Researcher: The target is an ANTAR domain-containing protein from Myxococcia, and the stretch modelled may be just one domain of it. ANTAR domains are best known as RNA-binding modules in bacterial gene regulation. Two sequences set the scene.
Target: MGASFESEPGRAGLSAGAGNEDGTPARAAGTASRPDYDRDLGVIEAITIVTRSCPNGGAIAVARQALEAIKTGGPEVLRQQAYFVLIAIRGWRGERARQVHRSLSRYLGLESDD
Starting binder, an 87-residue minibinder: NIMFKMIRINYNRVKIILKKAEEDPEIPKKHVRIFAILAKQLRKKYLLAEEAEKKGDDKKIAKLSKQFSKILEKFVARAKIIILENQ

Structure prediction before any mutation:
Amino acid sequence: MGASFESEPGRAGLSAGAGNEDGTPARAAGTASRPDYDRDLGVIEAITIVTRSCPNGGAIAVARQALEAIKTGGPEVLRQQAYFVLIAIRGWRGERARQVHRSLSRYLGLESDD
Amino acid sequence: NIMFKMIRINYNRVKIILKKAEEDPEIPKKHVRIFAILAKQLRKKYLLAEEAEKKGDDKKIAKLSKQFSKILEKFVARAKIIILENQ
């Protein structure tokens, strides 16, 4: 489902602004199939997306090890792991990469103008 | 020992990040050199922690974990500088 929409976290999808759809079938909440590259991701969600979407094996390895480190050390290590992932994905381009980079940068307080 | 496991995970990642930094022409060589110096210091602590883990010396692992963490924070601070310079 490639429709361009705003999403809400873990809830029913947002309507497209251009649509006037009455009779939209009810859908189970919590399952979104529409990427919303403007939504900020949680830190763990962003790192997970790196493991699934980034084409660079080194970046994938850093992200997988970051998830393991968080599981082992708890939330105290999140900032440290986010920095490592940001360095590892420097060459990754595209809408997903931009979303991940923005989400991690905002978490770290490093946000530049977007 | 959880502290040793964290040391190992983080050191493995430092190695990957150093390699990526060495291969990235957009990262100034001065930052790569600092990464390399810190990685050598982290390796020394990792190897000592590995030996302490084999001996079951949990007190030594705890001391090494603190020392490793201080050096790791310097590595992270350098990573932050690199990120900010490319904004």
Where on the target does the binder sit, and how far can the answers be trusted?

Modeller: Every structure and every ranking here comes from computation; nothing has been measured in an assay. The modelled site is mostly helical. Its greasy centre is V62, F84, L86 and I87 of the target, with Y83 beside it. Polar Q65, E68, Q80 and Q81 lie along one side, R90 supplies positive charge in a loop, and L110 adds a greasy spot in another loop. The binder covers this with helix 1 and helix 3, plus a loop around D24 that pairs with target R90. The starting design is the first baseline.

Researcher: The first candidate carries three mutations: K to L at position 20 in helix 1, and A to L at position 79 and I to L at position 83, both in helix 3. How does it fare?

Modeller: Together they are predicted to be advantageous, so this candidate becomes the baseline. K20 had hydrogen-bonded to target N56 and to the backbone of A88; L20 gives that up and simply rests against A88. A79 touched only I87, whereas L79 also reaches Y83 and F84. L83 keeps L86 and I87 and adds Y83 and L110. More nonpolar surface against a greasy patch probably helps, but the three mutations came together, so none can be credited alone.

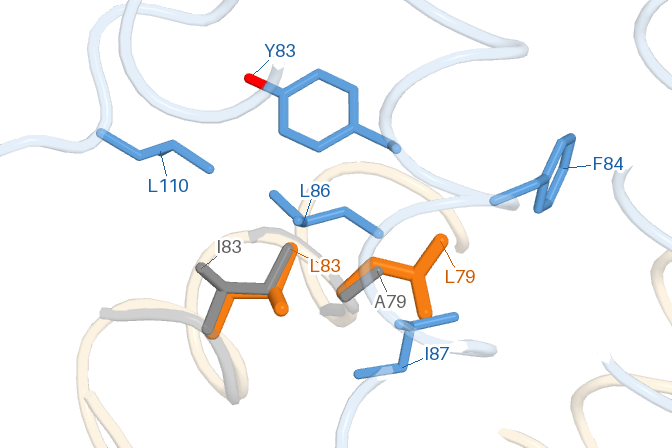
Mutations I83L and A79L on the binder, with the old side chains gray, the new ones orange, and target residues Y83, F84, L86, I87 and L110 blue. Throughout, dashed lines are the polar contacts of just the one model drawn; some don't hold up in repeat predictions, and the text doesn't count them.

Researcher: Next is I to L at position 82, also in helix 3. Does swapping one greasy side chain for another matter?

Modeller: It is predicted to be tolerated, with no real change, and the baseline stays put. I82 packs against target I87, and L82 does the same. Elsewhere, binder R13 loses a hydrogen bond to the backbone of Q65, without visible cost. The two side chains are equal in size and both nonpolar, which likely explains the draw.

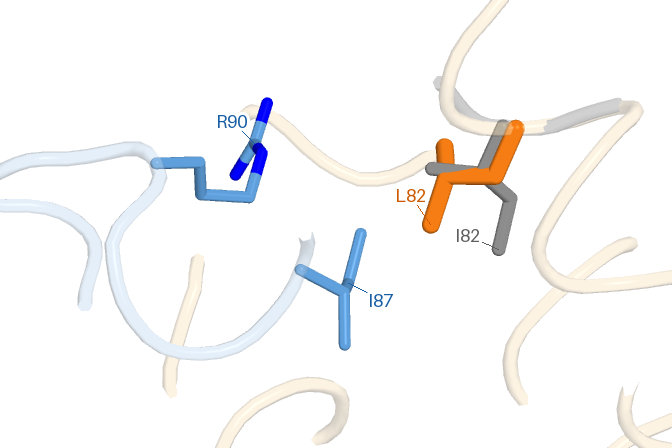
Mutation I82L on the binder, with target residues I87 and R90.

Researcher: And K to R at position 80 in helix 3, which keeps the positive charge?

Modeller: This one is predicted to be advantageous and is carried forward. K80 lay against target Y83 and L110. R80 keeps both contacts and adds hydrogen bonds to Y83 and to the backbone of L108. Arginine has more hydrogen-bonding groups than lysine, so it can plausibly hold a polar partner while still covering the ring.

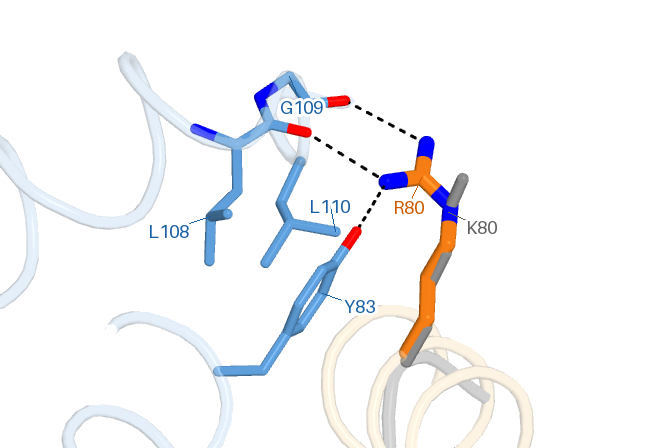
Mutation K80R on the binder, with target residues Y83, L108, G109 and L110.

Researcher: The following candidate changes the end of helix 3 and the tail beyond it: R to M at position 80, N to S at position 86 and Q to R at position 87. What is the verdict?

Modeller: The set is predicted to be damaging, and the baseline is kept. M80 still lies on Y83 but loses both hydrogen bonds and the contact with L110. S86 gains a hydrogen bond to target R90, where N86 made only slight contact. Q87 had hydrogen-bonded to S112 and to the backbone of L110; R87 only grazes that loop. Lost polar contacts may outweigh the one gained, though the mutations cannot be separated.

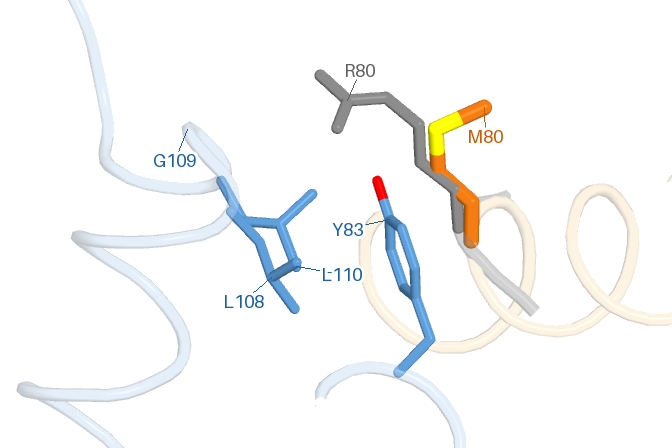
Mutation R80M on the binder, with target residues Y83, L108, G109 and L110.

Researcher: Now three positions far apart in the chain: K to V at position 5 in helix 1, D to S at position 24 in the loop, and Q to V at position 87 in the tail. Can the interface absorb that?

Modeller: No, the combination is predicted to be strongly damaging, and the baseline is unchanged. K5 formed a salt bridge with target E68 and lay on T72; V5 hardly meets T72. D24 formed a salt bridge with R90; S24 has no lasting partner. Q87 gives up its hydrogen bonds at L110 and S112. Two charge pairs vanish at once, a likely reason for the large drop, but the share owed to each mutation is unknown.

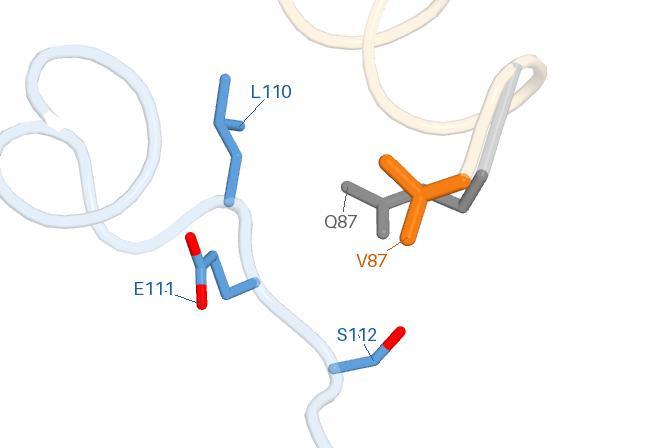
Mutation Q87V on the binder, with target residues L110, E111 and S112.

Researcher: Position 24 can be looked at alone, then. What about D to K there?

Modeller: That single mutation is predicted to be strongly damaging, so D24 stays. Its salt bridge with target R90 disappears, and although K24 hydrogen-bonds to the backbone of R90, the nearby binder residue E26 loses its own salt bridge to R90. A few new greasy contacts appear elsewhere, from I9, L20 and I27, without rescuing the candidate. The probable reason is charge: lysine and arginine are both positive and repel each other.

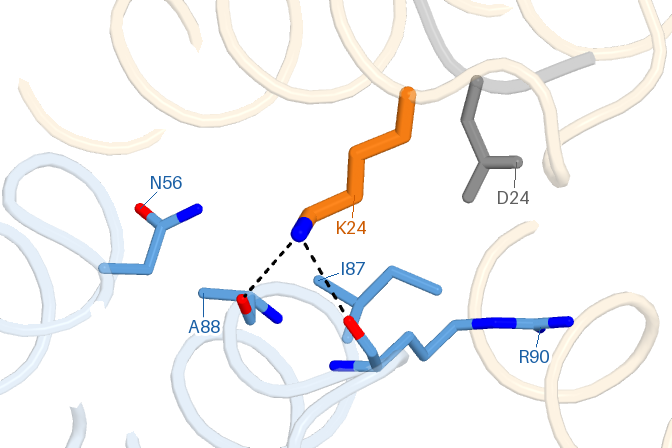
Mutation D24K on the binder, with target residues N56, I87, A88 and R90.

Researcher: Back to position 82, where leucine made no difference. How does I to Y do?

Modeller: Tyrosine there is predicted to be damaging, and I82 remains in the baseline. That is surprising from the contacts alone, because Y82 keeps I87 and adds both packing and a hydrogen bond to target R90. The listed contacts don't explain the loss. Tyrosine is much bulkier than isoleucine or leucine, so a poorer fit is possible, but that is only a guess.

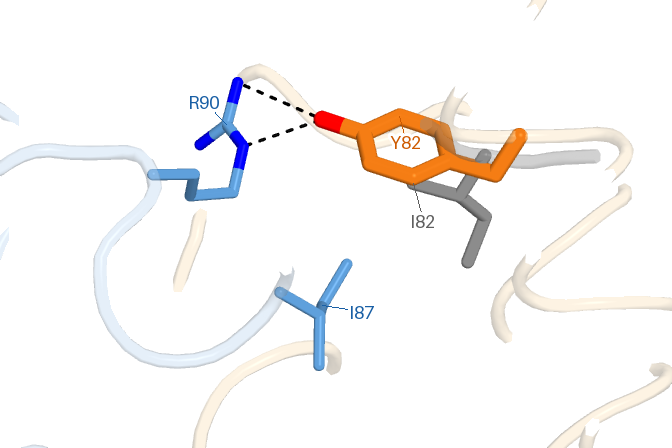
Mutation I82Y on the binder, with target residues I87 and R90.

Researcher: Position 84, near the end of helix 3, faces the target's L110. Would a bigger greasy side chain, L to W, suit it?

Modeller: The mutation is predicted to be damaging, and the baseline holds. W84 touches L110 just as L84 did, so the extra size wins no new partner. Meanwhile, binder R80 loses its hydrogen bond to the backbone of L108. Tryptophan's bulk may disturb its surroundings, an inference the contacts only partly support.

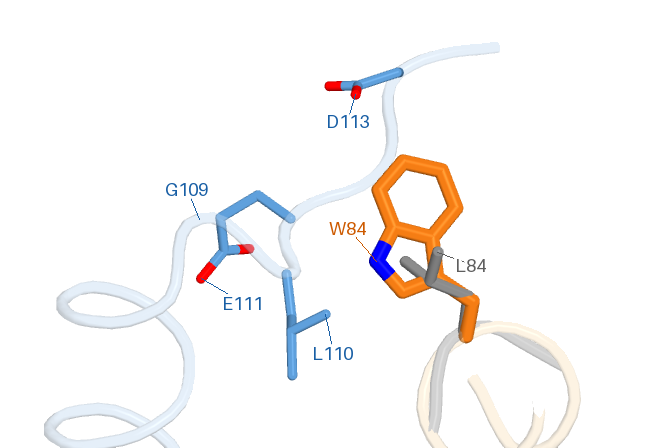
Mutation L84W on the binder, with target residues G109, L110, E111 and D113.

Researcher: At the other end of the interface, in helix 1, M to A at position 6 trims a long side chain to a stub. What follows?

Modeller: The trimmed version is predicted to be strongly damaging, and M6 is retained. M6 lies across target A69, T72 and G73, while A6 keeps no steady contact at all. Its neighbour K5 also loses its packing on T72. Alanine is probably just too short to fill the space methionine occupied.

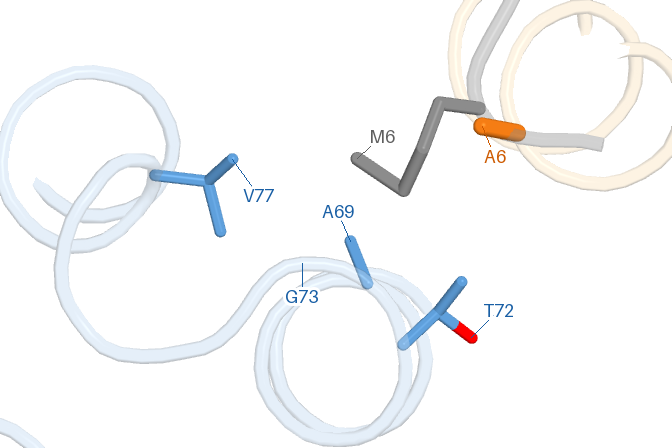
Mutation M6A on the binder, with target residues A69, T72, G73 and V77.

Researcher: The same kind of trimming at position 84, L to A?

Modeller: It too is predicted to be damaging, though less severely than the loss of M6, and L84 stays. A84 no longer reaches L110, and R80 loses its hydrogen bonds to Y83 and to the backbone of L108. With tryptophan also disfavoured here, a mid-sized greasy side chain looks like the best fit of those tried.

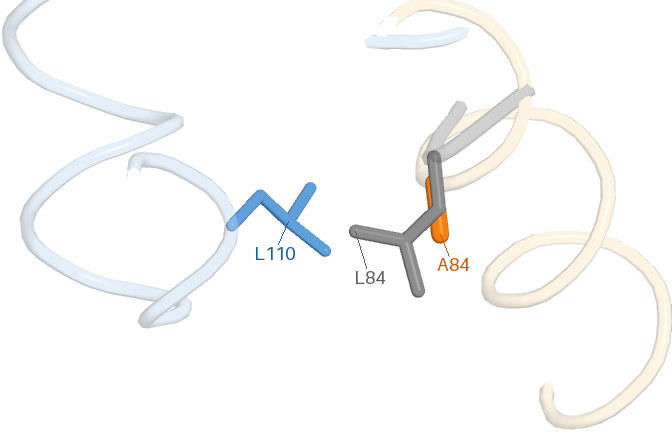
Mutation L84A on the binder, with target residue L110.

Researcher: Position 14 in helix 1 has no steady target contact in the baseline. What does V to I do?

Modeller: It is predicted to be tolerated, ranking about level, so the baseline is not replaced. I14 is slightly larger and now touches target F84, where V14 touched nothing consistently. One added contact at the edge seems to be worth little here.

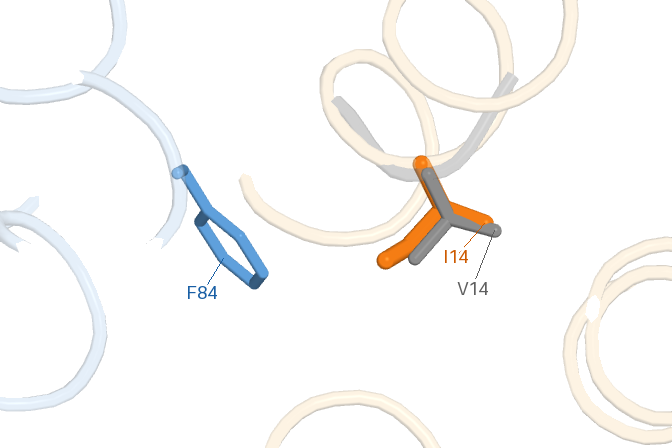
Mutation V14I on the binder, with target residue F84.

Researcher: Position 83 became leucine as part of a group. Is L to I there, on its own, any different?

Modeller: Yes, going back to isoleucine is predicted to be damaging, so L83 is kept. L83 packs against target Y83, L86, I87 and L110; I83 keeps only L86. R80 also loses its bond to the backbone of L108, while V14 picks up F84. The two side chains match in size and greasiness, so their different branching is the likely cause. This also suggests that L83 contributed to the first candidate's gain.

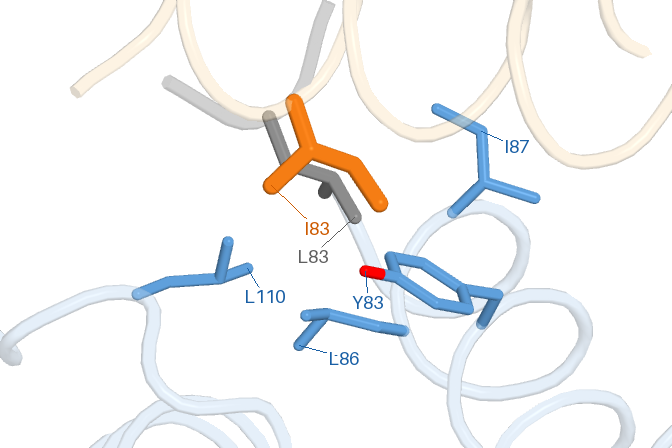
Mutation L83I on the binder, with target residues Y83, L86, I87 and L110.

Researcher: Next, three mutations along helix 3: L to V at position 79, R to K at position 80 and L to F at position 83. Do they hold up?

Modeller: As a set they are predicted to be tolerated, about equal to the baseline, which stays. V79 loses F84 but keeps Y83 and I87. K80 loses the hydrogen bonds of R80 and its contact with L110. F83 gives up Y83 but adds R90, keeping L86, I87 and L110. Losses and gains may offset one another, and nothing here shows which mutation helps or hurts.

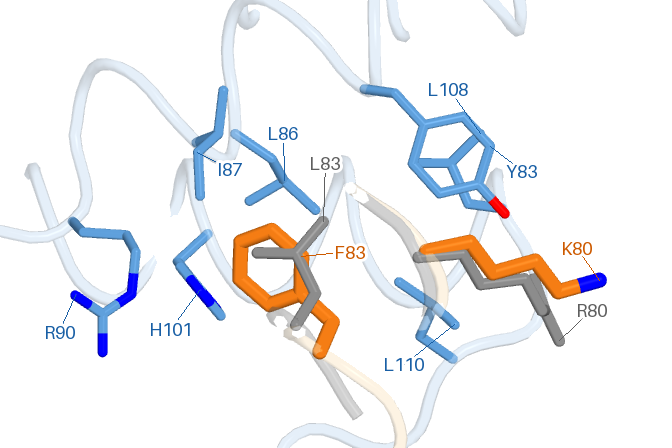
Mutations L83F and R80K on the binder, with target residues Y83, L86, I87, R90, H101, L108 and L110.

Researcher: What about V to E at position 76, in the middle of helix 3's contact face?

Modeller: Glutamate is predicted to be strongly damaging there, and V76 remains. V76 lies against target Y83 and F84. E76 leaves both and turns to Q80, with a hydrogen bond and some packing. L72 loses Q80, and R80 loses the backbone of L108. Placing a negative charge beside a greasy, aromatic patch is the probable fault.

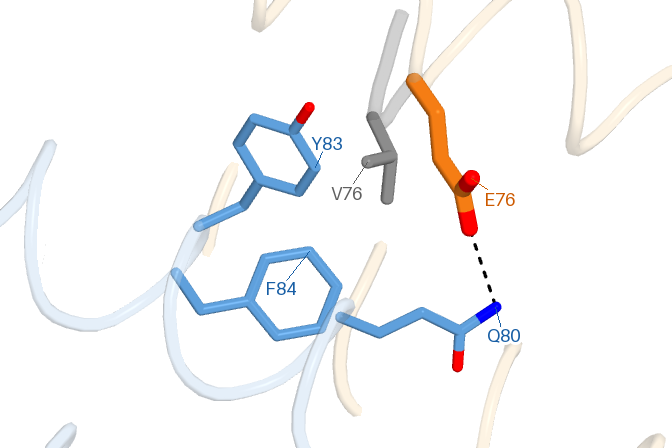
Mutation V76E on the binder, with target residues Q80, Y83 and F84.

Researcher: Then three tyrosines at once: I to Y at position 16 in helix 1, and V to Y at position 76 and R to Y at position 80 in helix 3?

Modeller: The trio is predicted to be strongly damaging, and the baseline survives. I16 had packed on V62, V76 on Y83 and F84, and R80 had both packed and hydrogen-bonded around Y83 and L110. For the tyrosines, the model settles on no reliable placement, so their contacts can't be read. Three bulky rings may be too much for this surface, but no single one can be blamed.

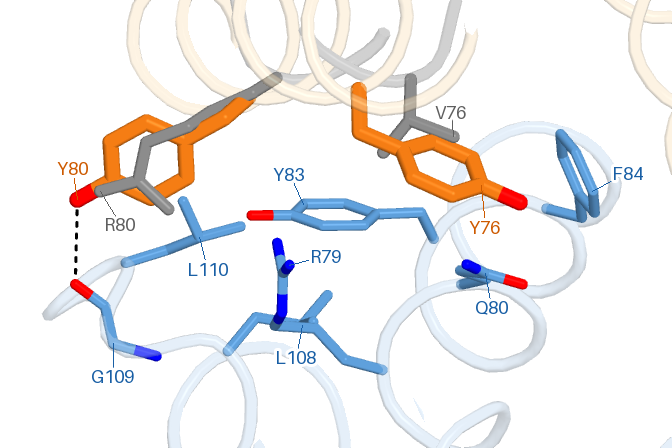
Mutations R80Y and V76Y on the binder, with target residues R79, Q80, Y83, F84, L108, G109 and L110.

Researcher: And R to Q at position 13, in the middle of helix 1?

Modeller: That mutation is predicted to be strongly advantageous, and it becomes the baseline. R13 packed on target V62, Q65 and F84 and hydrogen-bonded to Q65, its backbone and Q81. Q13 keeps Q65 and F84 as packing partners, keeps the bond to Q81, and makes a new one to the backbone of V62. Some neighbouring contacts are lost, including N10 to Q81. The count of contacts doesn't account for so large a gain; one inference is that glutamine stays polar without placing a charge among uncharged neighbours.

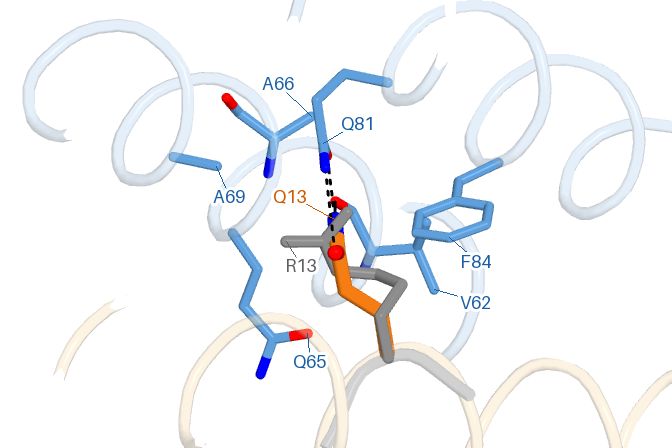
Mutation R13Q on the binder, with target residues V62, Q65, A66, A69, Q81 and F84.

Researcher: Which design finishes on top?

Modeller: The last baseline does, carrying R13Q, K20L, A79L, K80R and I83L. It is predicted to be far better than the start, with a confidently modelled interface, though whether it truly binds is unknown.
Final binder: NIMFKMIRINYNQVKIILKLAEEDPEIPKKHVRIFAILAKQLRKKYLLAEEAEKKGDDKKIAKLSKQFSKILEKFVARLRIILLENQ

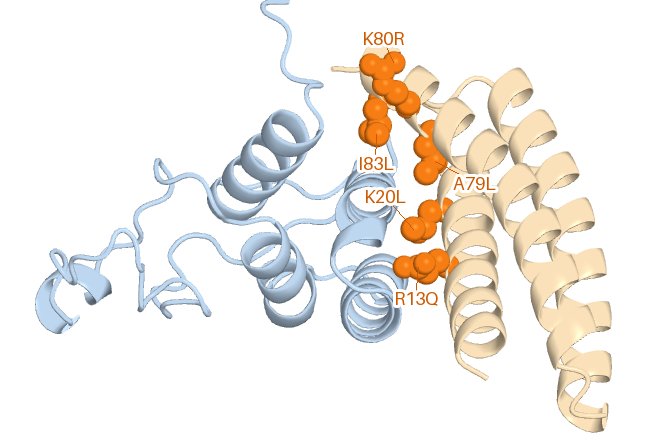
The whole final complex, with the target pale blue, the binder pale orange, and the side chains that differ from the start shown as orange spheres.

Researcher: So what does this target want from a binder?

Modeller: The predictions favor greasy side chains of the right size over the centre. In helix 3, that means leucine at 83 rather than isoleucine, leucine at 84 rather than alanine or tryptophan, and isoleucine or leucine, not tyrosine, at 82. Valine suits 76, where a negative charge is strongly disfavoured. Leucine at 79 and 20 arrived in a winning group, so their own value is less certain. In helix 1, methionine at 6 needs its length to cover A69 and T72.

Polar side chains belong at particular spots. Glutamine at 13 is favored over arginine beside Q65 and Q81. Arginine at 80 beats lysine when changed alone, by engaging Y83, though a grouped return to lysine was tolerated. Near target R90, the binder should keep its negative charge: D24 matters, and lysine there is strongly disfavoured. K5 opposite E68 and Q87 near S112 look worth keeping, but they were only changed in groups.

What to avoid, on these predictions, is charge in the greasy centre, positive charge facing R90, and trimming the side chains that fill the contact. Extra bulk isn't a safe substitute for fit, and an added contact doesn't guarantee a better design.